# An antibody interface on ribosomal protein uS17

An arginine stands in a loop of bacterial small ribosomal subunit protein uS17, followed by a proline and an isoleucine. This protein is the target, and the binder is an antibody Fv.

Target: MSDKAKQMLQKSGISTFVGKVISDKMDKTVVVEVTRLFKHPVYGKVVKRTKNFKVHDEGNAAIVGDVVEFKECRPISKSKHATLIKVLPKS

Starting antibody: VH: EVQLQESGAELMKPGASVKISCKATGYIGRIPTFEWIKQRPGHSLEWIGEINIVRGRIYYNEKVKGKVTFTADASSNTAYMQLSSLTSEDSAVYYCARTYHALDYWGQGTTLTVSS VL: DIELTQSPATLSVTPGDSVSLSCRASQSESIYLHWYQQKSHESPRLLIKYDDDLESGIPSRFSGSGSGTDFTLSINSVETEDFGVYFCQQSDSTPKTFGGGTKLDIK

Folding the sequences together gives this model.
């Protein structure tokens, strides 16, 4: 997906996410865990929030352990409202 | 760059069998799926099916059930499509393709001619 | 099976013209649509994925629009290299299916 297309999706209210693949057992579908860390403004404690997404992966490009970028989309199936943008390189 | 190299053109007699190969080179992901597409002269494209060469999962178009068999060699990143009991209706160009988002990468095509 | 109907079957134009090619799905539920170009004696090439997402390396004169079941491929200022056949395709339902194609010819 081009940088211009990503900007257009953000302008339309379509959110993009980065997360870690935690399941690849289903065909053309991965489960991606998105973790957010934030620091409590008074106590300085780091608080972790996680949420899982079922992400459409038409090419079966991602496996467990991959970090991926994906976007929300109109429903592909009853439980699947997101599609893979790309598998991010390991650093 | 992903590249798909198909086997060469085939001239076959009715009733014979043929096996077409598709070898992928370059980076194609870790769970490769190969797609097969038929195109008769002057006609549109027809999806034959797909094979995931790591997990062995196969899907056939119901229209080709019994005609087509997919196999693969994951170690050489090569997929195979065998067509059996050939008729003139099987004369076509056969493409292999790879999917990342859609049919992103295509082979050069294999021309099959079945003459009586 | 989802049937895709492309129109027109043939479109004759002069280089520099702007054109629109139509693809319509047979079902009432929304699908995602992909567009391919096939030049004479060549393999198809992916142009646009997911209705309107231009594939990397494809000239910006190509664009996709529409949603749901009615889609358009637009070419602004056709160049001589653009002549060939254009196919739409869906993967929402098995079997994957293609439209009948639109041939873009030189006038």
């Amino acid at each position: 997906m081009s940088d211009k297309a990503k900007q257009m999706l953000q302008k339309s209210g379509i959110s993009t996410f980065v997360g870690k693949v935690i399941s690849d057992k289903m065909d053309k579908t991965v489960v991606v865990e998105v973790t957010r860390l934030f620091k409590h403004p008074v106590y300085g404690k780091v608080v972790k929030r996680t949420k899982n997404f079922k992400v459409h992966d038409e090419g079966n490009a991602a496996i467990v352990g991959d970090v991926v970028e994906f976007k929300e989309c109109r429903p592909i199936s009853k439980s699947k409202h997101a599609t893979l943008i790309k598998v991010l390189p390991k650093s | 760059e992903v590249q798909l190299q198909e086997s060469g053109a085939e001239l076959m007699k009715p009733g014979a069998s043929v096996k077409i190969s598709c070898k992928a080179t370059g980076y194609i992901g870790r769970i490769p799926t190969f797609e097969w597409i038929k195109q008769r002269p002057g006609h549109s494209l027809e999806w034959i099916g797909e094979i995931n060469i790591v997990r062995g999962r196969i899907y056939y178009n119901e229209k080709v059930k019994g005609k087509v068999t997919f196999t693969a060699d994951a170690s050489s990143n090569t997929a195979y499509m065998q067509l059996s009991s050939l008729t003139s209706e099987d004369s076509a160009v056969y493409y292999c393709a790879r999917t990342y988002h859609a049919l992103d990468y295509w082979g050069q095509g294999t021309t099959l001619t079945v003459s009586s | 099976d989802i049937e895709l109907t492309q129109s027109p079957a043939t479109l004759s134009v002069t280089p520099g013209d702007s054109v629109s090619l139509s693809c319509r799905a047979s079902q009432s539920e929304s699908i995602y649509l992909h567009w391919y170009q096939q030049k004479s004696h060549e393999s198809p090439r992916l142009l646009i994925k997911y209705d309107d997402d231009l594939e990397s390396g494809i000239p910006s004169r190509f664009s996709g629009s529409g949603s749901g079941t009615d889609f358009t491929l637009s070419i602004n200022s056709v160049e001589t290299e653009d002549f060939g056949v254009y196919f739409c395709q869906q993967s929402d339902s098995t079997p994957k299916t293609f439209g009948g194609g639109t041939k873009l010819d030189i006038k």

All structures and outcomes here are computed, and real binding may differ. Numbering runs sequentially along each chain. Antibody residues are labelled heavy-chain or light-chain, and each round is compared with the template, the best design so far.

## CDR1 and CDR2 loops

Round 1. What follows from heavy-chain p.Thr33Ile and light-chain p.Ser30Tyr + p.Tyr32Phe?

Result: The variant is predicted to bind far more tightly and becomes the template. Heavy-chain Ile33 rests against target Gly59 and Asn60, which threonine only grazed. Light-chain Tyr30 covers target Pro75 through Lys78, where serine merely brushed Arg74. Light-chain Phe32 gives up a hydrogen bond to the target Arg74 backbone but lies against Cys73, Arg74 and Ile76. Broader packing probably helps, though no substitution can be credited alone.

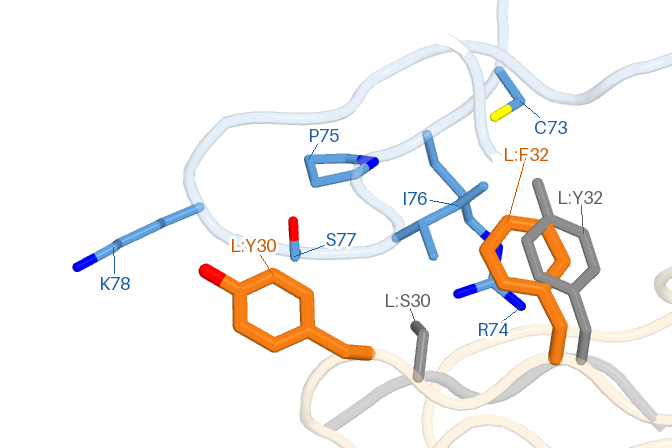
Light-chain p.Ser30Tyr + p.Tyr32Phe beside target Cys73 through Lys78, with old side chains gray, new ones orange and target residues blue. Dashes in these pictures mark polar contacts in a single prediction; some don't hold up in repeat predictions, and the text doesn't count them.

Round 2. How do heavy-chain p.Arg57His and light-chain p.Phe32Glu fare?

Result: They are predicted to impair binding severely. No reliable pose emerges, so new contacts are unknown. Losing the arginine's salt bridge to target Asp27, the phenylalanine's packing, or both could be responsible.

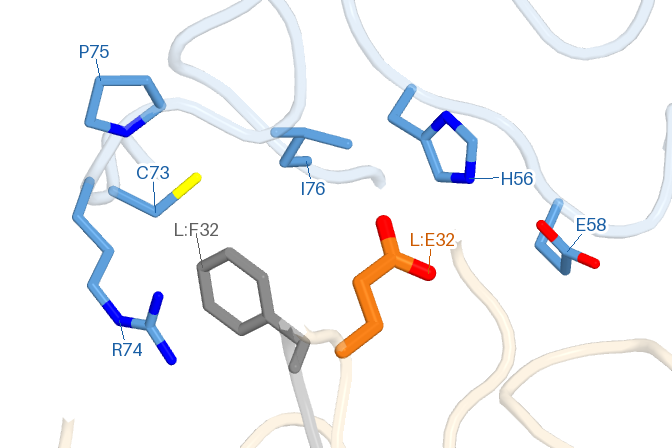
Light-chain p.Phe32Glu, overlaid on the template's pose, near target Cys73 through Ile76.

Round 3. What does heavy-chain p.Arg55Tyr + p.Arg57Lys do?

Result: The pair is predicted to be strongly deleterious, with an uncertain pose. In the template, heavy-chain Arg55 hydrogen-bonds to the target Asp24 backbone and heavy-chain Arg57 pairs with Asp27. Lysine keeps the charge, but this acidic loop may prefer arginine's broad hydrogen-bonding tip at one or both positions.

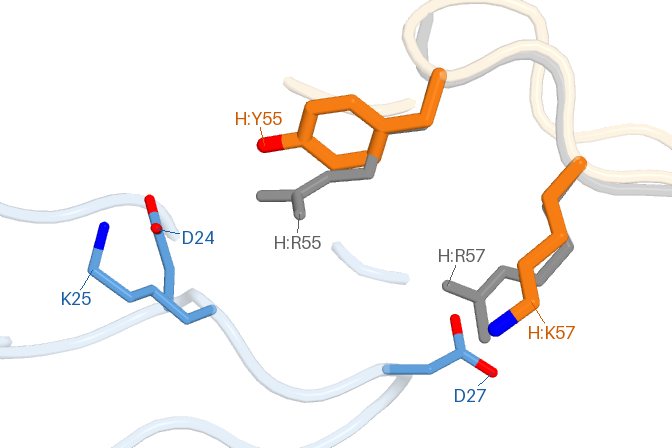
Heavy-chain p.Arg55Tyr + p.Arg57Lys, overlaid on the template's pose, near target Asp24, Lys25 and Asp27.

## CDR3 loops and their neighbours

Round 4. What comes of light-chain p.Tyr50Thr + p.Lys96Tyr, in CDR2 and CDR3?

Result: Much weaker binding is predicted, and the antibody cannot be placed with confidence. Light-chain Tyr50 had leaned on target Thr83, while light-chain Lys96 formed a salt bridge with Glu58. Those contacts may outweigh any relief from removing a positive charge near target Lys28.

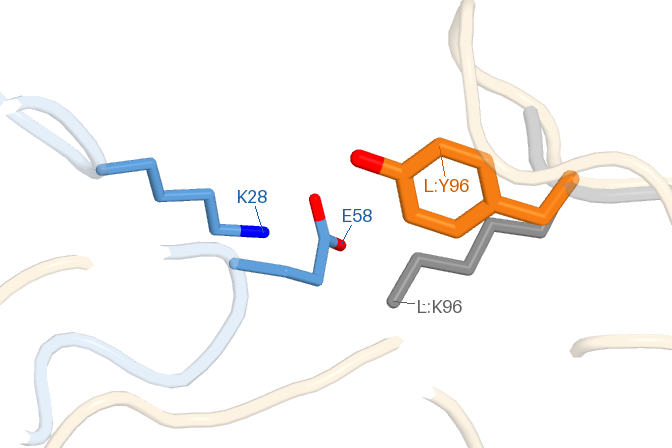
Light-chain p.Lys96Tyr, overlaid on the template's pose, near target Lys28 and Glu58.

Round 5. How does heavy-chain p.Thr99Val + p.His101Thr affect binding?

Result: It is expected to enhance affinity, giving a new template. Heavy-chain Val99, a nonpolar counterpart of threonine, extends its packing from target Glu58 to Gly59. Heavy-chain Thr101 makes only faint contact, losing histidine's hydrogen bonds to the target Leu84 and Ile85 backbone. Those bonds appear dispensable here, but either substitution could supply the gain.

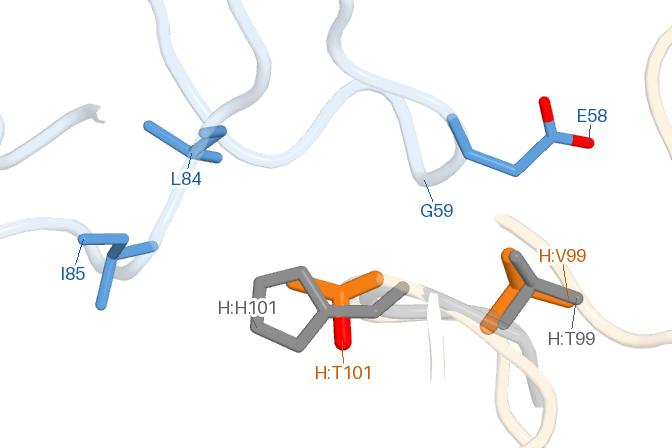
Heavy-chain p.Thr99Val + p.His101Thr beside target Glu58, Gly59, Leu84 and Ile85.

## Around the target's Arg74 loop

Round 6. What happens with heavy-chain p.Ile33Ser and light-chain p.Ile31Glu + p.Phe32Asp?

Result: The combination is expected to reduce affinity sharply, leaving no dependable pose. Light-chain Ile31 held target Arg74 through its backbone, so its side chain's role is unclear. The other substitutions remove nonpolar packing at target Gly59–Asn60 and the Arg74 loop, a plausible cause.

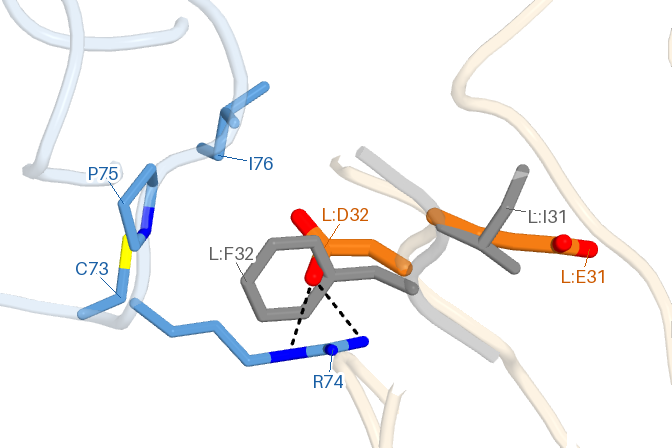
Light-chain p.Ile31Glu + p.Phe32Asp beside target Cys73 through Ile76.

Round 7. What is the effect of light-chain p.Asp51Glu in CDR2?

Result: This variant is predicted to bind more weakly. The salt bridge to target Arg74 survives, but light-chain Tyr30 loses contact with Pro75 and Ile76, and heavy-chain contacts rearrange. The longer acid may nudge the target loop out of its best fit.

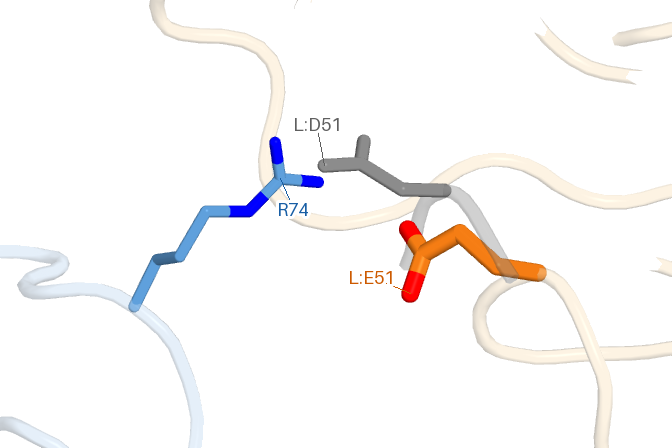
Light-chain p.Asp51Glu beside target Arg74.

Round 8. How does light-chain p.Phe32Glu fare alone?

Result: It is predicted to be highly deleterious. The pose shifts, and glutamate only skims target Lys71, Cys73 and Thr83, abandoning the ring's contacts with Arg74 and Ile76. Despite the nearby positive charges, this position seems to need nonpolar bulk, which may also explain rounds 2 and 6.

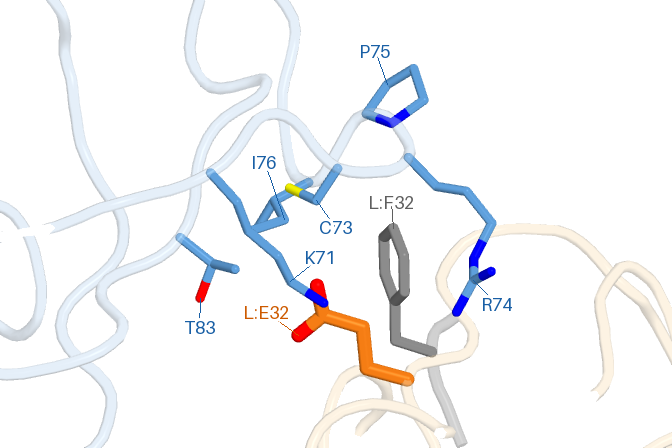
Light-chain p.Phe32Glu near target Lys71, Cys73 through Ile76, and Thr83.

Round 9. What does light-chain p.Tyr50Gly do?

Result: It is predicted to impair binding. In this template the tyrosine sits against target His56, whereas glycine has no lasting contact. The ring probably fills useful space, consistent with round 4.

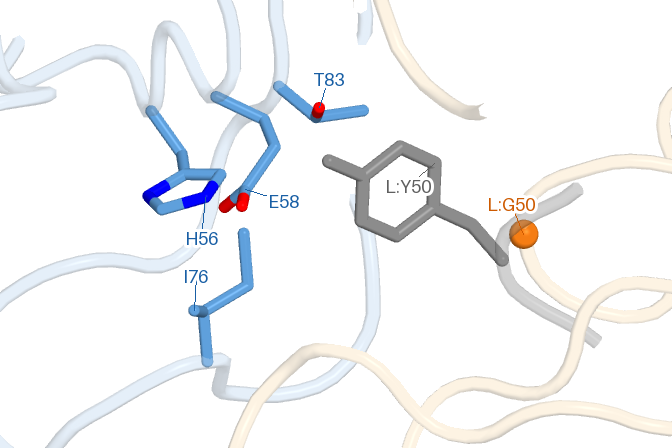
Light-chain p.Tyr50Gly near target His56, Glu58, Ile76 and Thr83.

Round 10. What follows from light-chain p.Asp92Pro in CDR3?

Result: Tighter binding is predicted, and this becomes the template. Aspartate scarcely reached target Ile76, but proline nestles against both Ile76 and His56. Light-chain Ser28 gains a backbone hydrogen bond to target Arg74, and light-chain Tyr50 a hydrogen bond to Thr83. Proline's nonpolar ring likely suits this patch and may stiffen the antibody loop.

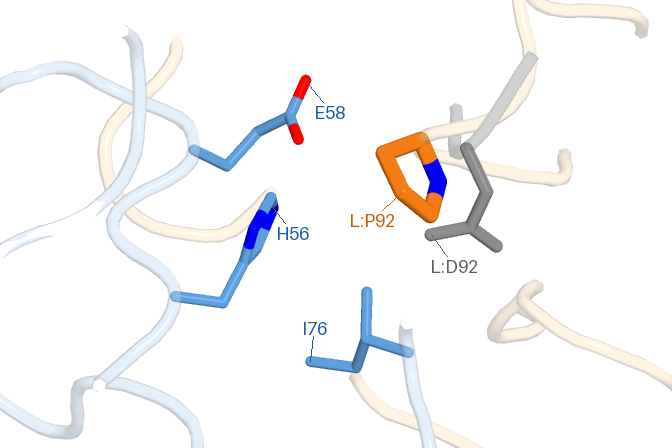
Light-chain p.Asp92Pro beside target His56, Glu58 and Ile76.

## Around target Lys28 and Gly59

Round 11. How does heavy-chain p.Glu50Asp + p.Tyr100Gly, in CDR2 and CDR3, compare?

Result: It is expected to reduce affinity greatly. Heavy-chain Asp50 keeps the salt bridge to target Lys28. Heavy-chain Gly100, however, loses tyrosine's packing against target Ala61 and Lys86 and its hydrogen bonds to the Gly59 and Val87 backbone. That makes the missing tyrosine the likelier cause, though it is not tested alone.

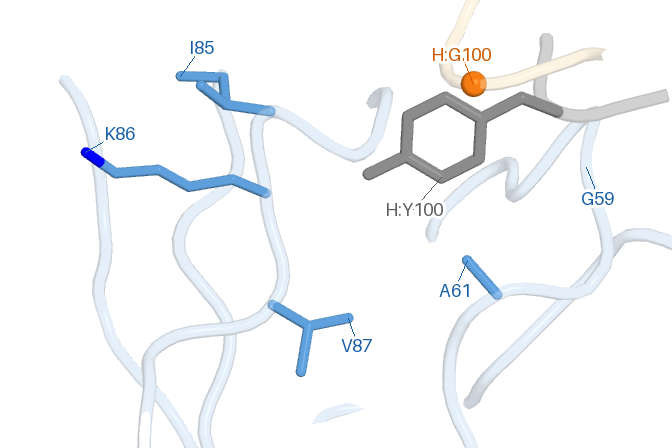
Heavy-chain p.Tyr100Gly near target Gly59, Ala61 and Ile85 through Val87.

Round 12. What comes of heavy-chain p.Ile33Thr + p.Glu50Trp with light-chain p.Leu33Asp?

Result: The variant is predicted to bind much more weakly. Heavy-chain Thr33 hydrogen-bonds to the target Gly59 backbone but loses Asn60, and heavy-chain Trp50 forfeits the Lys28 salt bridge without replacing it. Light-chain Asp33 loses leucine's faint contact with target Arg74 and may put a charge in a normally buried position. Any of these could contribute.

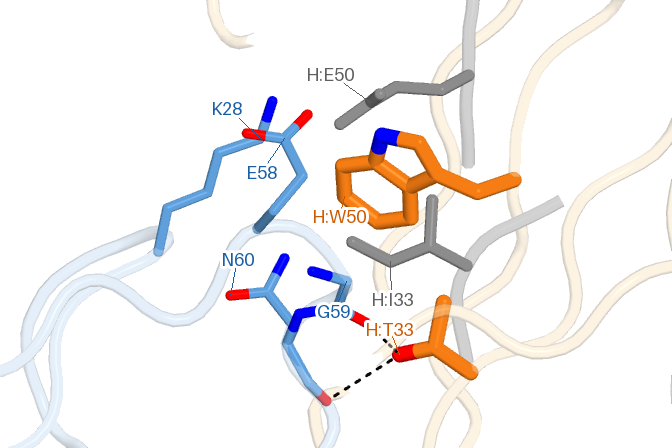
Heavy-chain p.Ile33Thr + p.Glu50Trp near target Lys28 and Glu58 through Asn60.

## CDR2 and CDR3 of both chains

Round 13. What does light-chain p.Asp53Ile do?

Result: It is predicted to be neutral, so the template stands. A salt bridge to target Lys71 gives way to glancing contact with Lys71 and Ile85, suggesting that the charge pair adds little.

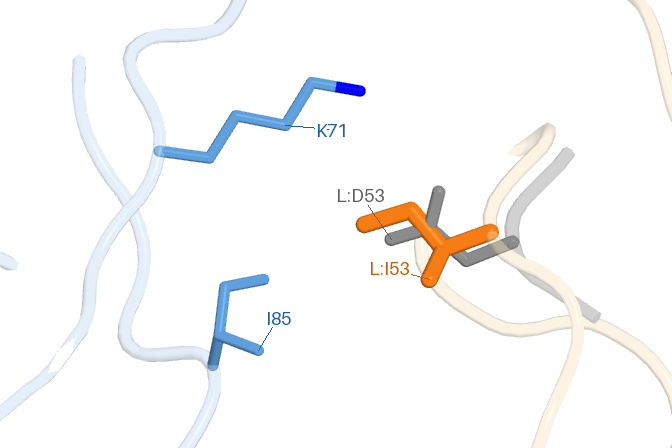
Light-chain p.Asp53Ile beside target Lys71 and Ile85.

Round 14. How does light-chain p.Thr94Lys fare?

Result: Affinity is expected to stay about the same. Threonine had no steady contact, and lysine brings a like charge near target Lys28. The flexible side chain may let water soften the repulsion.

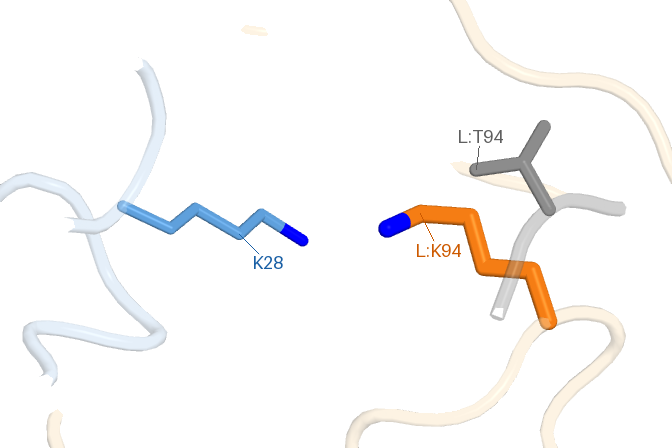
Light-chain p.Thr94Lys near target Lys28.

Round 15. What follows from heavy-chain p.Ile53Thr?

Result: Little change in binding is predicted. Neither side chain holds a contact with the target, which probably explains the tolerance.

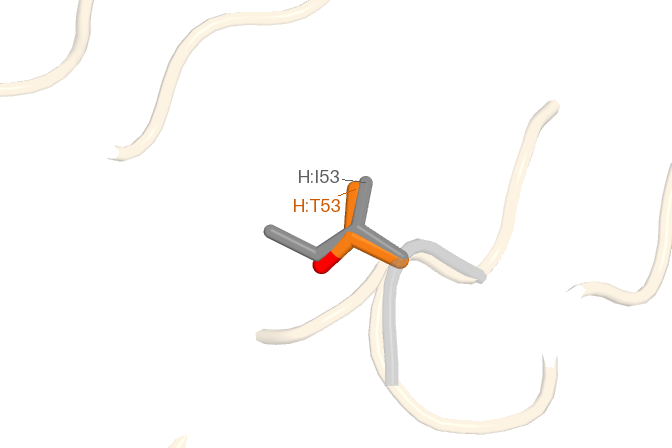
Heavy-chain p.Ile53Thr, with no target residue close enough to draw.

Round 16. What happens with light-chain p.Asp53Ile + p.Thr94Lys together?

Result: The pair is predicted to be neutral, like each alone. Light-chain Ile53 lies against target Lys71 in place of the salt bridge, and light-chain Lys94 again sits near Lys28.

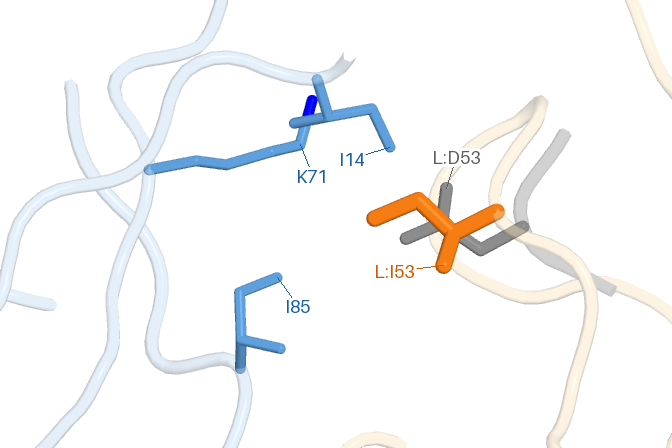
Light-chain p.Asp53Ile near target Ile14, Lys71 and Ile85.

Round 17. What is the effect of heavy-chain p.Leu103Met?

Result: Predicted binding is essentially unchanged. Both side chains are nonpolar and similar in size, and neither steadily touches the target.

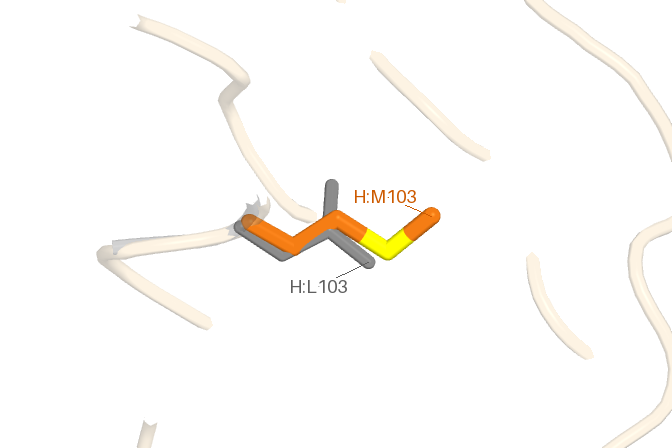
Heavy-chain p.Leu103Met, with no target residue close enough to draw.

## What the target wants

The round 10 template is the best design overall, predicted to bind far more tightly than the start, with a confidently modelled interface. It carries heavy-chain p.Thr33Ile + p.Thr99Val + p.His101Thr and light-chain p.Ser30Tyr + p.Tyr32Phe + p.Asp92Pro.

Final antibody: VH: EVQLQESGAELMKPGASVKISCKATGYIGRIPIFEWIKQRPGHSLEWIGEINIVRGRIYYNEKVKGKVTFTADASSNTAYMQLSSLTSEDSAVYYCARVYTALDYWGQGTTLTVSS VL: DIELTQSPATLSVTPGDSVSLSCRASQSEYIFLHWYQQKSHESPRLLIKYDDDLESGIPSRFSGSGSGTDFTLSINSVETEDFGVYFCQQSPSTPKTFGGGTKLDIK

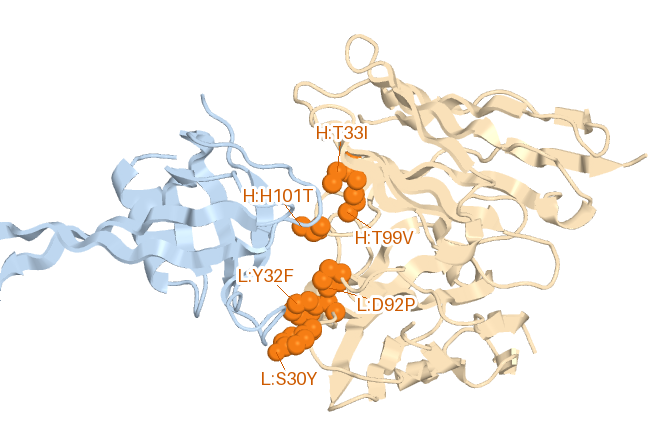
The whole final complex, with the target pale blue, the antibody pale orange and side chains that differ from the start as orange spheres.

The predictions favor rings around target His56 and the Cys73–Lys78 loop: light-chain Tyr30, Phe32, Tyr50 and Pro92, with the short acid of light-chain Asp51 meeting Arg74. Single substitutions support all of these except light-chain Tyr30.

Along target Glu58 to Ala61, they favor nonpolar heavy-chain Ile33 and Val99, plus heavy-chain Tyr100 reaching across to Lys86 and Val87. They also favor keeping complementary charges: heavy-chain Arg55 and Arg57 by target Asp24 and Asp27, heavy-chain Glu50 by Lys28, and light-chain Lys96 by Glu58. These preferences are less certain because they come from combined substitutions.

Light-chain positions 53 and 94 and heavy-chain positions 53 and 103 tolerate the substitutions tried. The predictions argue against an acid at light-chain 32, a longer acid at light-chain 51, and stripping the ring from light-chain 50 or, probably, heavy-chain 100.